# Mutating a nanobody against an Alteromonas BLUF domain-containing protein

The target, a BLUF domain-containing protein from Alteromonas: MFRLIYVSDVNQDLLDSDALASLLTKARKNNAELDLTGMLLCDYVNFFQVLEGDEQQVRKLFDVIKRDQRHTNVVIVAEESCSDRLFGQWRMGFSSLENVDKQDLSRLNAEEAKALAATYANFHEKS

The starting nanobody: QVQLVESGGGLVQAGGSLRLSCAASGYTSKIFTQGWFRQAPGKEREGVAAMVVYIGRTLYADSVKGRFTISRDKGKNTVYLQMDSLKPEDTATYYCAAIVESEGGGLPEHWGQGTQVTVSS

Structure prediction before any mutation:
Amino acid sequence: MFRLIYVSDVNQDLLDSDALASLLTKARKNNAELDLTGMLLCDYVNFFQVLEGDEQQVRKLFDVIKRDQRHTNVVIVAEESCSDRLFGQWRMGFSSLENVDKQDLSRLNAEEAKALAATYANFHEKS
Amino acid sequence: QVQLVESGGGLVQAGGSLRLSCAASGYTSKIFTQGWFRQAPGKEREGVAAMVVYIGRTLYADSVKGRFTISRDKGKNTVYLQMDSLKPEDTATYYCAAIVESEGGGLPEHWGQGTQVTVSS
């Protein structure tokens, strides 16, 4: 089992509520087909995303994700082999961070990113 | 040996308030997150509120937003859960939990023993 975490800069000109909903619908469908799980956080400045599953499939999907024009400056902040999924109940969980008080998700180190993912895994709404 | 000690649970009428405390001790590294979970009889344990200490961000379950407030006393590594406008559906055992940095590179979760909150109608 493999987990990849990246942070990116949101392209605010291309991302409104309809585009975000469409992105999530497609991500959940693709993850179901590839047996991937994960979570997406968006504070409308950055994306923070966790992808879990088979390493080859995760890396192939990440190559597609980093070419998506709805974000730029895509940086992997953590990669790890893991025995268990954090988001095993979800094809793609989502949380919108309405309070965008300049917390710099792009500055997280690997340990901080992994802890943030684990924290959000426990607060994800079933949907 | 990390220990989490909860206090402040009890019986309260609907519309009332309680304040839970969780003190962390026995750790040798930094605490990444500290927060609260709850479990009602016959239900799965669910997250209530958490603080991501190193970025100062708070998280809330949708069912408690606007009613519950998590806060932290930096000097004592203690988090508090102020619970206002309590409802009977808030009745549960409330657990403190923390993610603490490990020397082995893992992110072990630590849990308190739980404190009962009962909200009567």

The site centered on a helical stretch of the target, running from the acidic Glu111 and Glu112, past Ala115, Leu116 and Thr119, to Phe123. The nanobody met it with all three binding loops (CDRs) and part of its framework. Residues are numbered sequentially along each chain, not by an antibody scheme.

All structures and binding outcomes here were computed, not measured. Each design was built on the best one so far, the baseline, and compared with it.

## G56H

G56H, in CDR2, was favored by the calculation and became the baseline. Neither glycine nor histidine kept a consistent contact with the target, so the contacts left the gain unexplained.

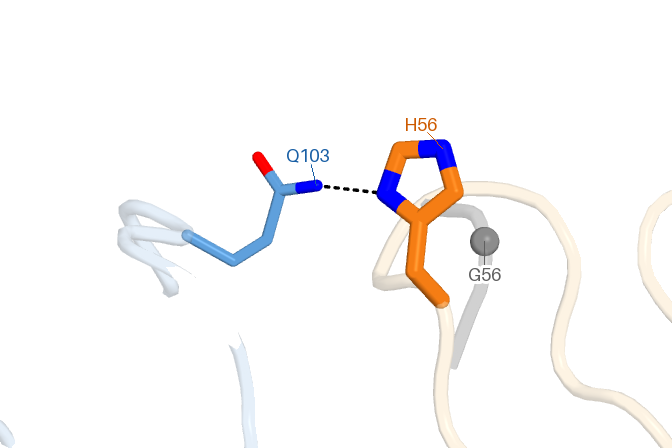
G56H near target Gln103, with the old residue in gray, the new one in orange and the target in blue. Throughout, dashed lines are the polar contacts of just the one model drawn; the text counts only contacts that most of the models share.

## I99T

I99T, in CDR3, was predicted to diminish binding sharply and was discarded. Binder Ile99 had only grazed target Ala115, Ala118 and Thr119, yet with threonine the nanobody could not be placed reliably. The larger, nonpolar isoleucine may have supported the loop's shape, though its light contacts could not establish that.

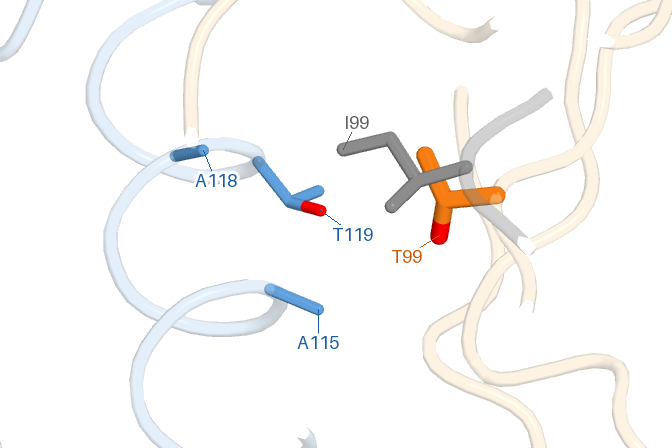
I99T beside target Ala115, Ala118 and Thr119.

## Y54H

The CDR2 mutation Y54H was expected to give a weaker binder, so tyrosine stayed. It had rested against target Leu108 and Glu112 and hydrogen-bonded to the backbone of Glu112 and Leu116. Histidine kept only the Glu112 interactions, suggesting that its smaller ring could not span the patch.

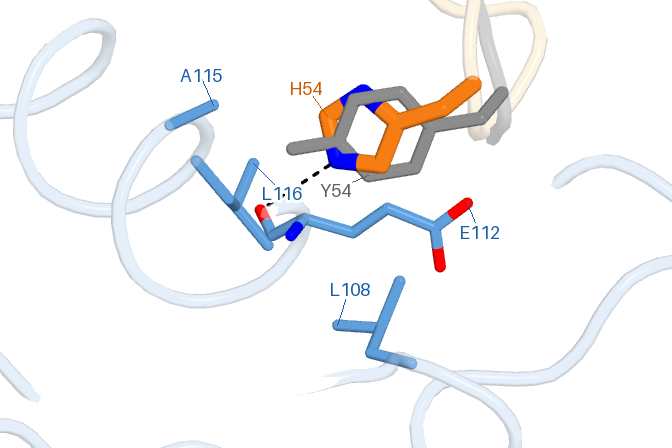
Y54H with target Leu108, Glu112, Ala115 and Leu116.

## Y54W

The calculation disfavored Y54W, and the baseline stood. Tryptophan lay against target Leu108, Glu112, Ala115 and Leu116, but tyrosine's hydrogen bonds disappeared, and binder Ile55 lost touch with target Leu116. Broader packing apparently did not repay those losses.

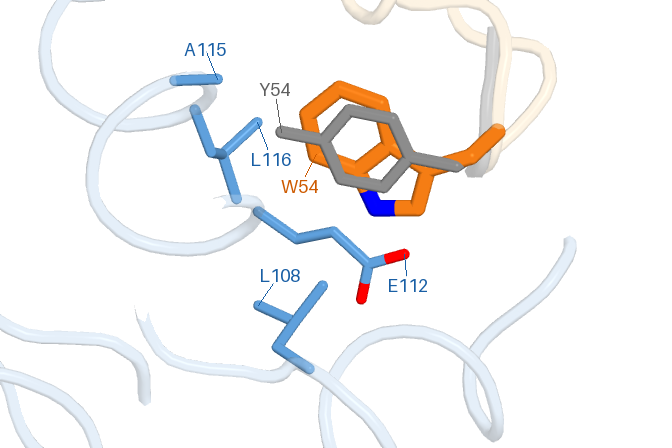
Y54W with target Leu108, Glu112, Ala115 and Leu116.

## L107Q

L107Q, in CDR3, left predicted binding about the same and was not kept. Leucine had leaned on target Lys114 and Ala115, whereas glutamine found no lasting partner. The salt bridge from binder Lys30 to target Glu112 also vanished, so neither interaction seemed essential.

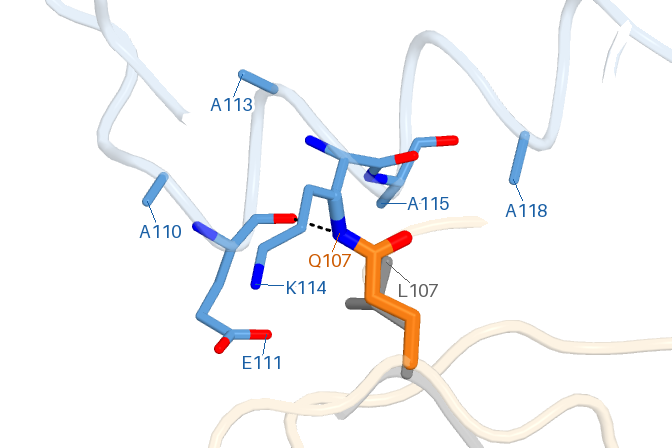
L107Q near target Glu111, Lys114, Ala115 and Ala118.

## F32L

In CDR1, F32L was predicted to boost binding and joined G56H in the baseline. Leucine retained phenylalanine's contacts with target Glu111 and Ala115 but released Glu112, while binder Ile99 now packed against target Ala115. A smaller hydrophobic side chain may have let the loops settle closer around that alanine.

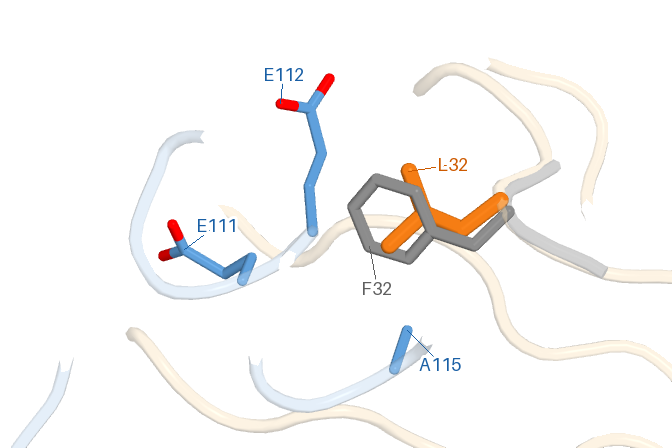
F32L against target Glu111, Glu112 and Ala115.

## R57L

The design with R57L, in CDR2, was expected to be a stronger binder and became the baseline. Arginine had touched target Leu97 and Val100 and hydrogen-bonded to Tyr120; leucine kept only Leu97. Lost contacts alone did not explain a gain, but removing a charge from these largely nonpolar surroundings may have lowered the cost of shedding water.

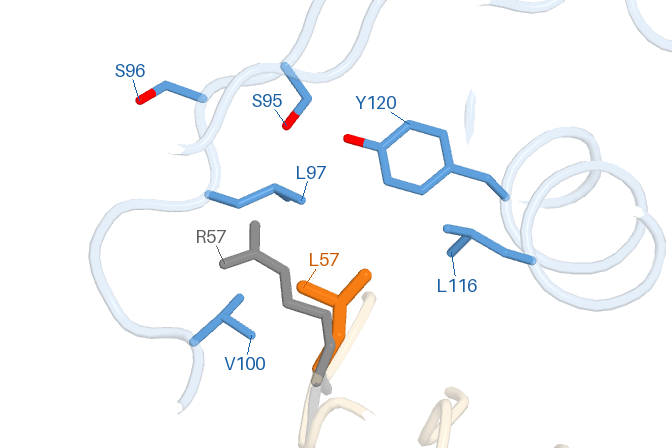
R57L among target Leu97, Val100, Leu116 and Tyr120.

## V52W

V52W, in CDR2, was disfavored by the calculation and dropped. Valine had sat against target Leu116 and Thr119, and tryptophan reached Tyr120 as well. Binder Phe37 and Glu109 gained contacts with target Phe123 and Asn122, respectively, but binder Leu59 lost target Thr119. The bulky ring may have strained the fit despite touching more of the target.

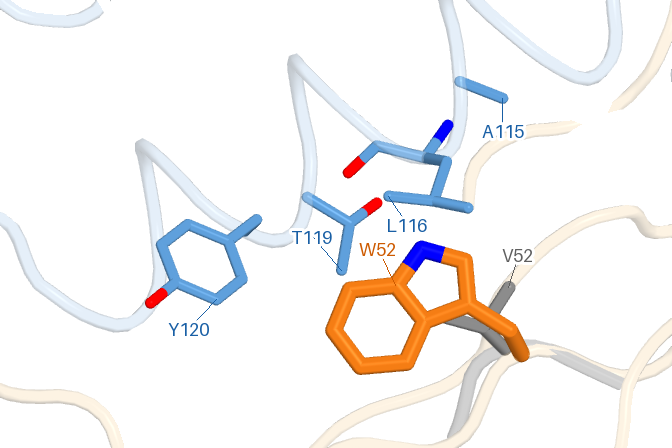
V52W beside target Ala115, Leu116, Thr119 and Tyr120.

## H56G and S102G

Together, H56G and the CDR3 mutation S102G were predicted to diminish binding, and neither was kept. In this baseline, binder His56 touched and hydrogen-bonded to target Asp101, interactions that glycine lost. Binder Ser102 had only brushed target Glu111, whereas Gly102 hydrogen-bonded to it through its backbone.

The nanobody also shifted, losing its Lys30 salt bridge and the packing of its Thr33 on target Thr119. The result fitted the earlier preference for histidine, but could not be assigned to either mutation alone.

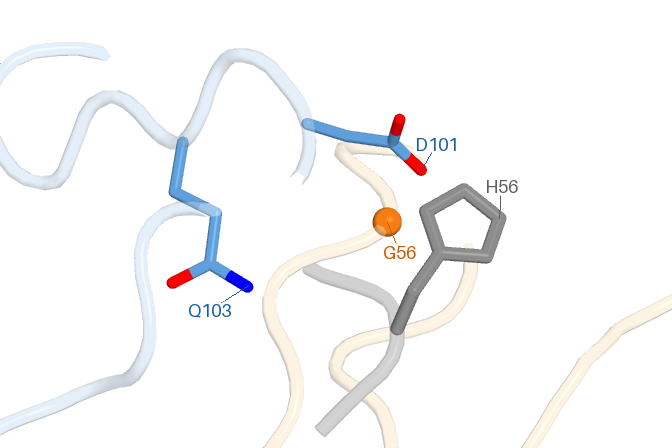
H56G near target Asp101 and Gln103.

## T33I

With T33I in CDR1, the nanobody was expected to be a weaker binder, so threonine remained. Isoleucine contacted target Ala115, Leu116 and Thr119 but could not reproduce threonine's hydrogen bond to Thr119. Binder Lys30 also lost its salt bridge, and binder Tyr54 loosened its hold on target Leu108 and Glu112. The missing hydroxyl, the added bulk or both could have been responsible.

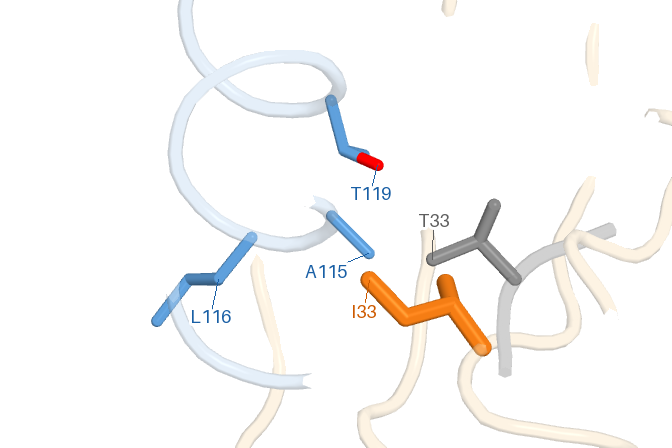
T33I facing target Ala115, Leu116 and Thr119.

## L107F

L107F made little difference to predicted binding, and the baseline kept leucine. That side chain had touched target Glu111, Lys114 and Ala115, while phenylalanine lay against Ala115 and Ala118. Alongside the glutamine result, this suggested a tolerant position.

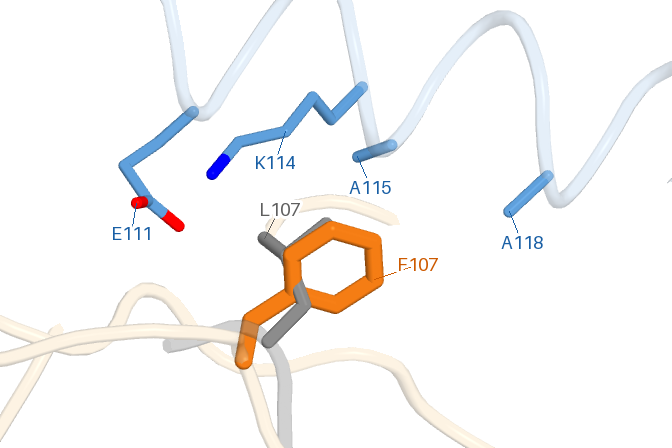
L107F alongside target Glu111, Lys114, Ala115 and Ala118.

## I55V and L57I

The calculation favored the CDR2 pair I55V and L57I, and both entered the baseline. Binder Ile55 had contacted target Gln103, Leu105 and Leu116, whereas valine met Leu108. At binder position 57, isoleucine traded target Leu97 for Leu105 and Leu108.

The nanobody repositioned: its Leu32, Thr33 and Phe37 gained packing against target Glu111, Ala115 and Phe123, respectively, while its Tyr54 largely disengaged. The branched side chains may have suited the target's leucine patch, though their separate contributions remained unknown.

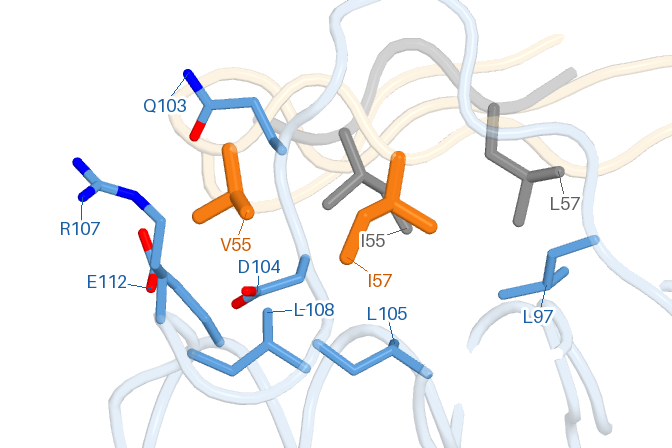
I55V and L57I near target Leu97, Gln103, Leu105 and Leu108.

## G106S

G106S, in CDR3, was essentially neutral in the calculation and was not adopted. Neither glycine nor serine engaged the target consistently, so the added hydroxyl probably had little to offer the interface.

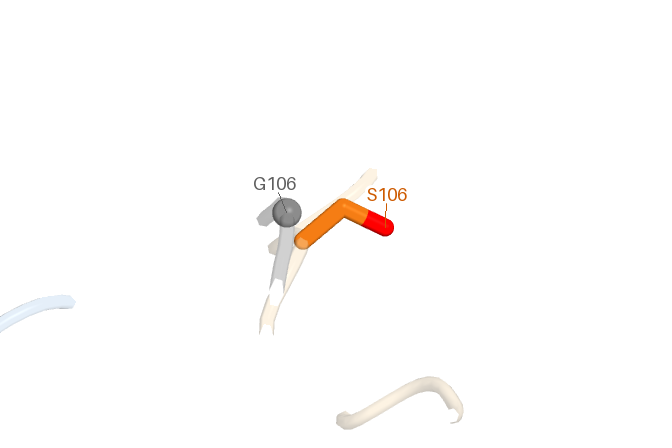
G106S, with no target residue close enough to be drawn.

## V52W on the updated baseline

Made in this background, V52W was predicted to diminish binding greatly and was rejected. Valine now nestled against target Leu108, Glu112 and Leu116. Tryptophan instead contacted target Leu116, Thr119 and Tyr120, adding a hydrogen bond to the Leu116 backbone. Meanwhile, binder Ile57 swapped target Leu108 for Leu97, and binder Leu59 lost target Leu116. As before, the large ring seemed to disrupt its neighbors' packing.

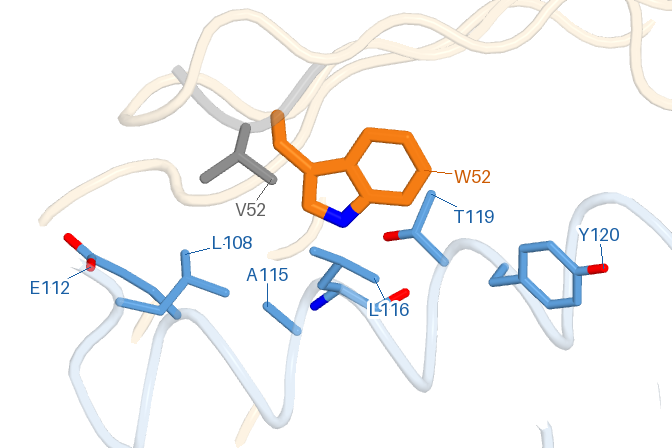
V52W among target Leu108, Glu112, Leu116, Thr119 and Tyr120.

## T33V

T33V was disfavored by the calculation, leaving the baseline unchanged. Valine, close to threonine in shape, preserved the packing against target Ala115 and Thr119 but lost the hydrogen bond to Thr119. With size nearly constant, this pointed to the hydroxyl more clearly than T33I had.

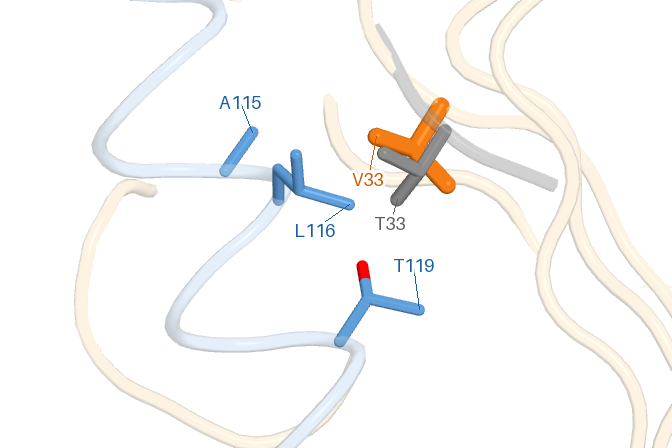
T33V facing target Ala115, Leu116 and Thr119.

## Y54R

The Y54R design was expected to bind about as well as the baseline and was not carried forward. Tyrosine by now only skimmed target Glu112. Arginine packed against that residue, formed a salt bridge with it and hydrogen-bonded to the backbone of target Arg107. The cost of dehydrating and ordering a flexible, charged side chain may have offset those additions.

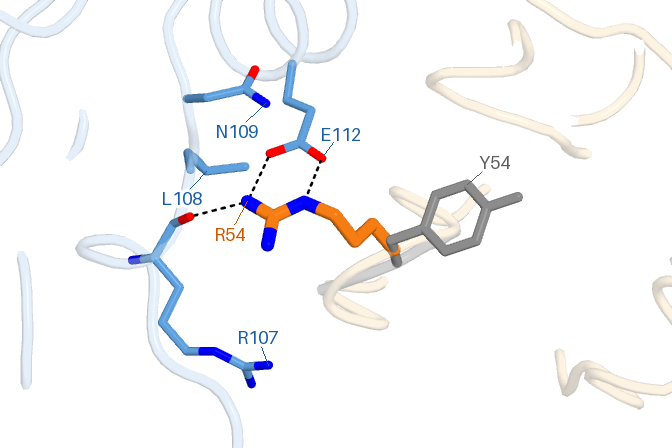
Y54R near target Arg107, Leu108, Asn109 and Glu112.

## The resulting nanobody

The best design overall: QVQLVESGGGLVQAGGSLRLSCAASGYTSKILTQGWFRQAPGKEREGVAAMVVYVHITLYADSVKGRFTISRDKGKNTVYLQMDSLKPEDTATYYCAAIVESEGGGLPEHWGQGTQVTVSS

It carried F32L, I55V, G56H and R57I, the last by way of leucine. It was expected to be a much stronger binder than the starting nanobody, with moderate confidence in its modeled interface.

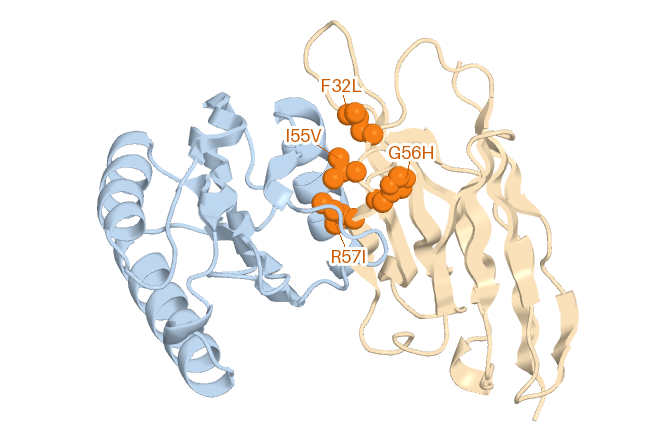
The whole final complex, with the target in pale blue, the binder in pale orange and the mutated side chains as orange spheres.

## What this target wants from a binder

The predictions favored modestly sized hydrophobic side chains against the target's helical surface. Binder Val52, Val55 and Ile57 together covered target Leu105, Leu108 and Leu116, while binder Leu32 and Ile99 met target Ala115. Farther along, binder Phe37, Ala50 and Leu59 gathered around target Phe123, although those positions were never varied.

Among polar residues, the calculation favored threonine at binder position 33, whose hydroxyl could pair with target Thr119. It also preferred histidine to glycine at position 56, without a consistent contact to explain why. Binder positions 106 and 107 tolerated the changes tried. Position 54 preferred tyrosine to histidine or tryptophan while closely engaged, and accepted arginine after the nanobody shifted.

The predictions argued against tryptophan at binder position 52, threonine at 99 and losing the hydroxyl at 33. Extra contacts alone were a poor guide: the favored design combined compact nonpolar packing with a well-placed hydrogen bond to target Thr119.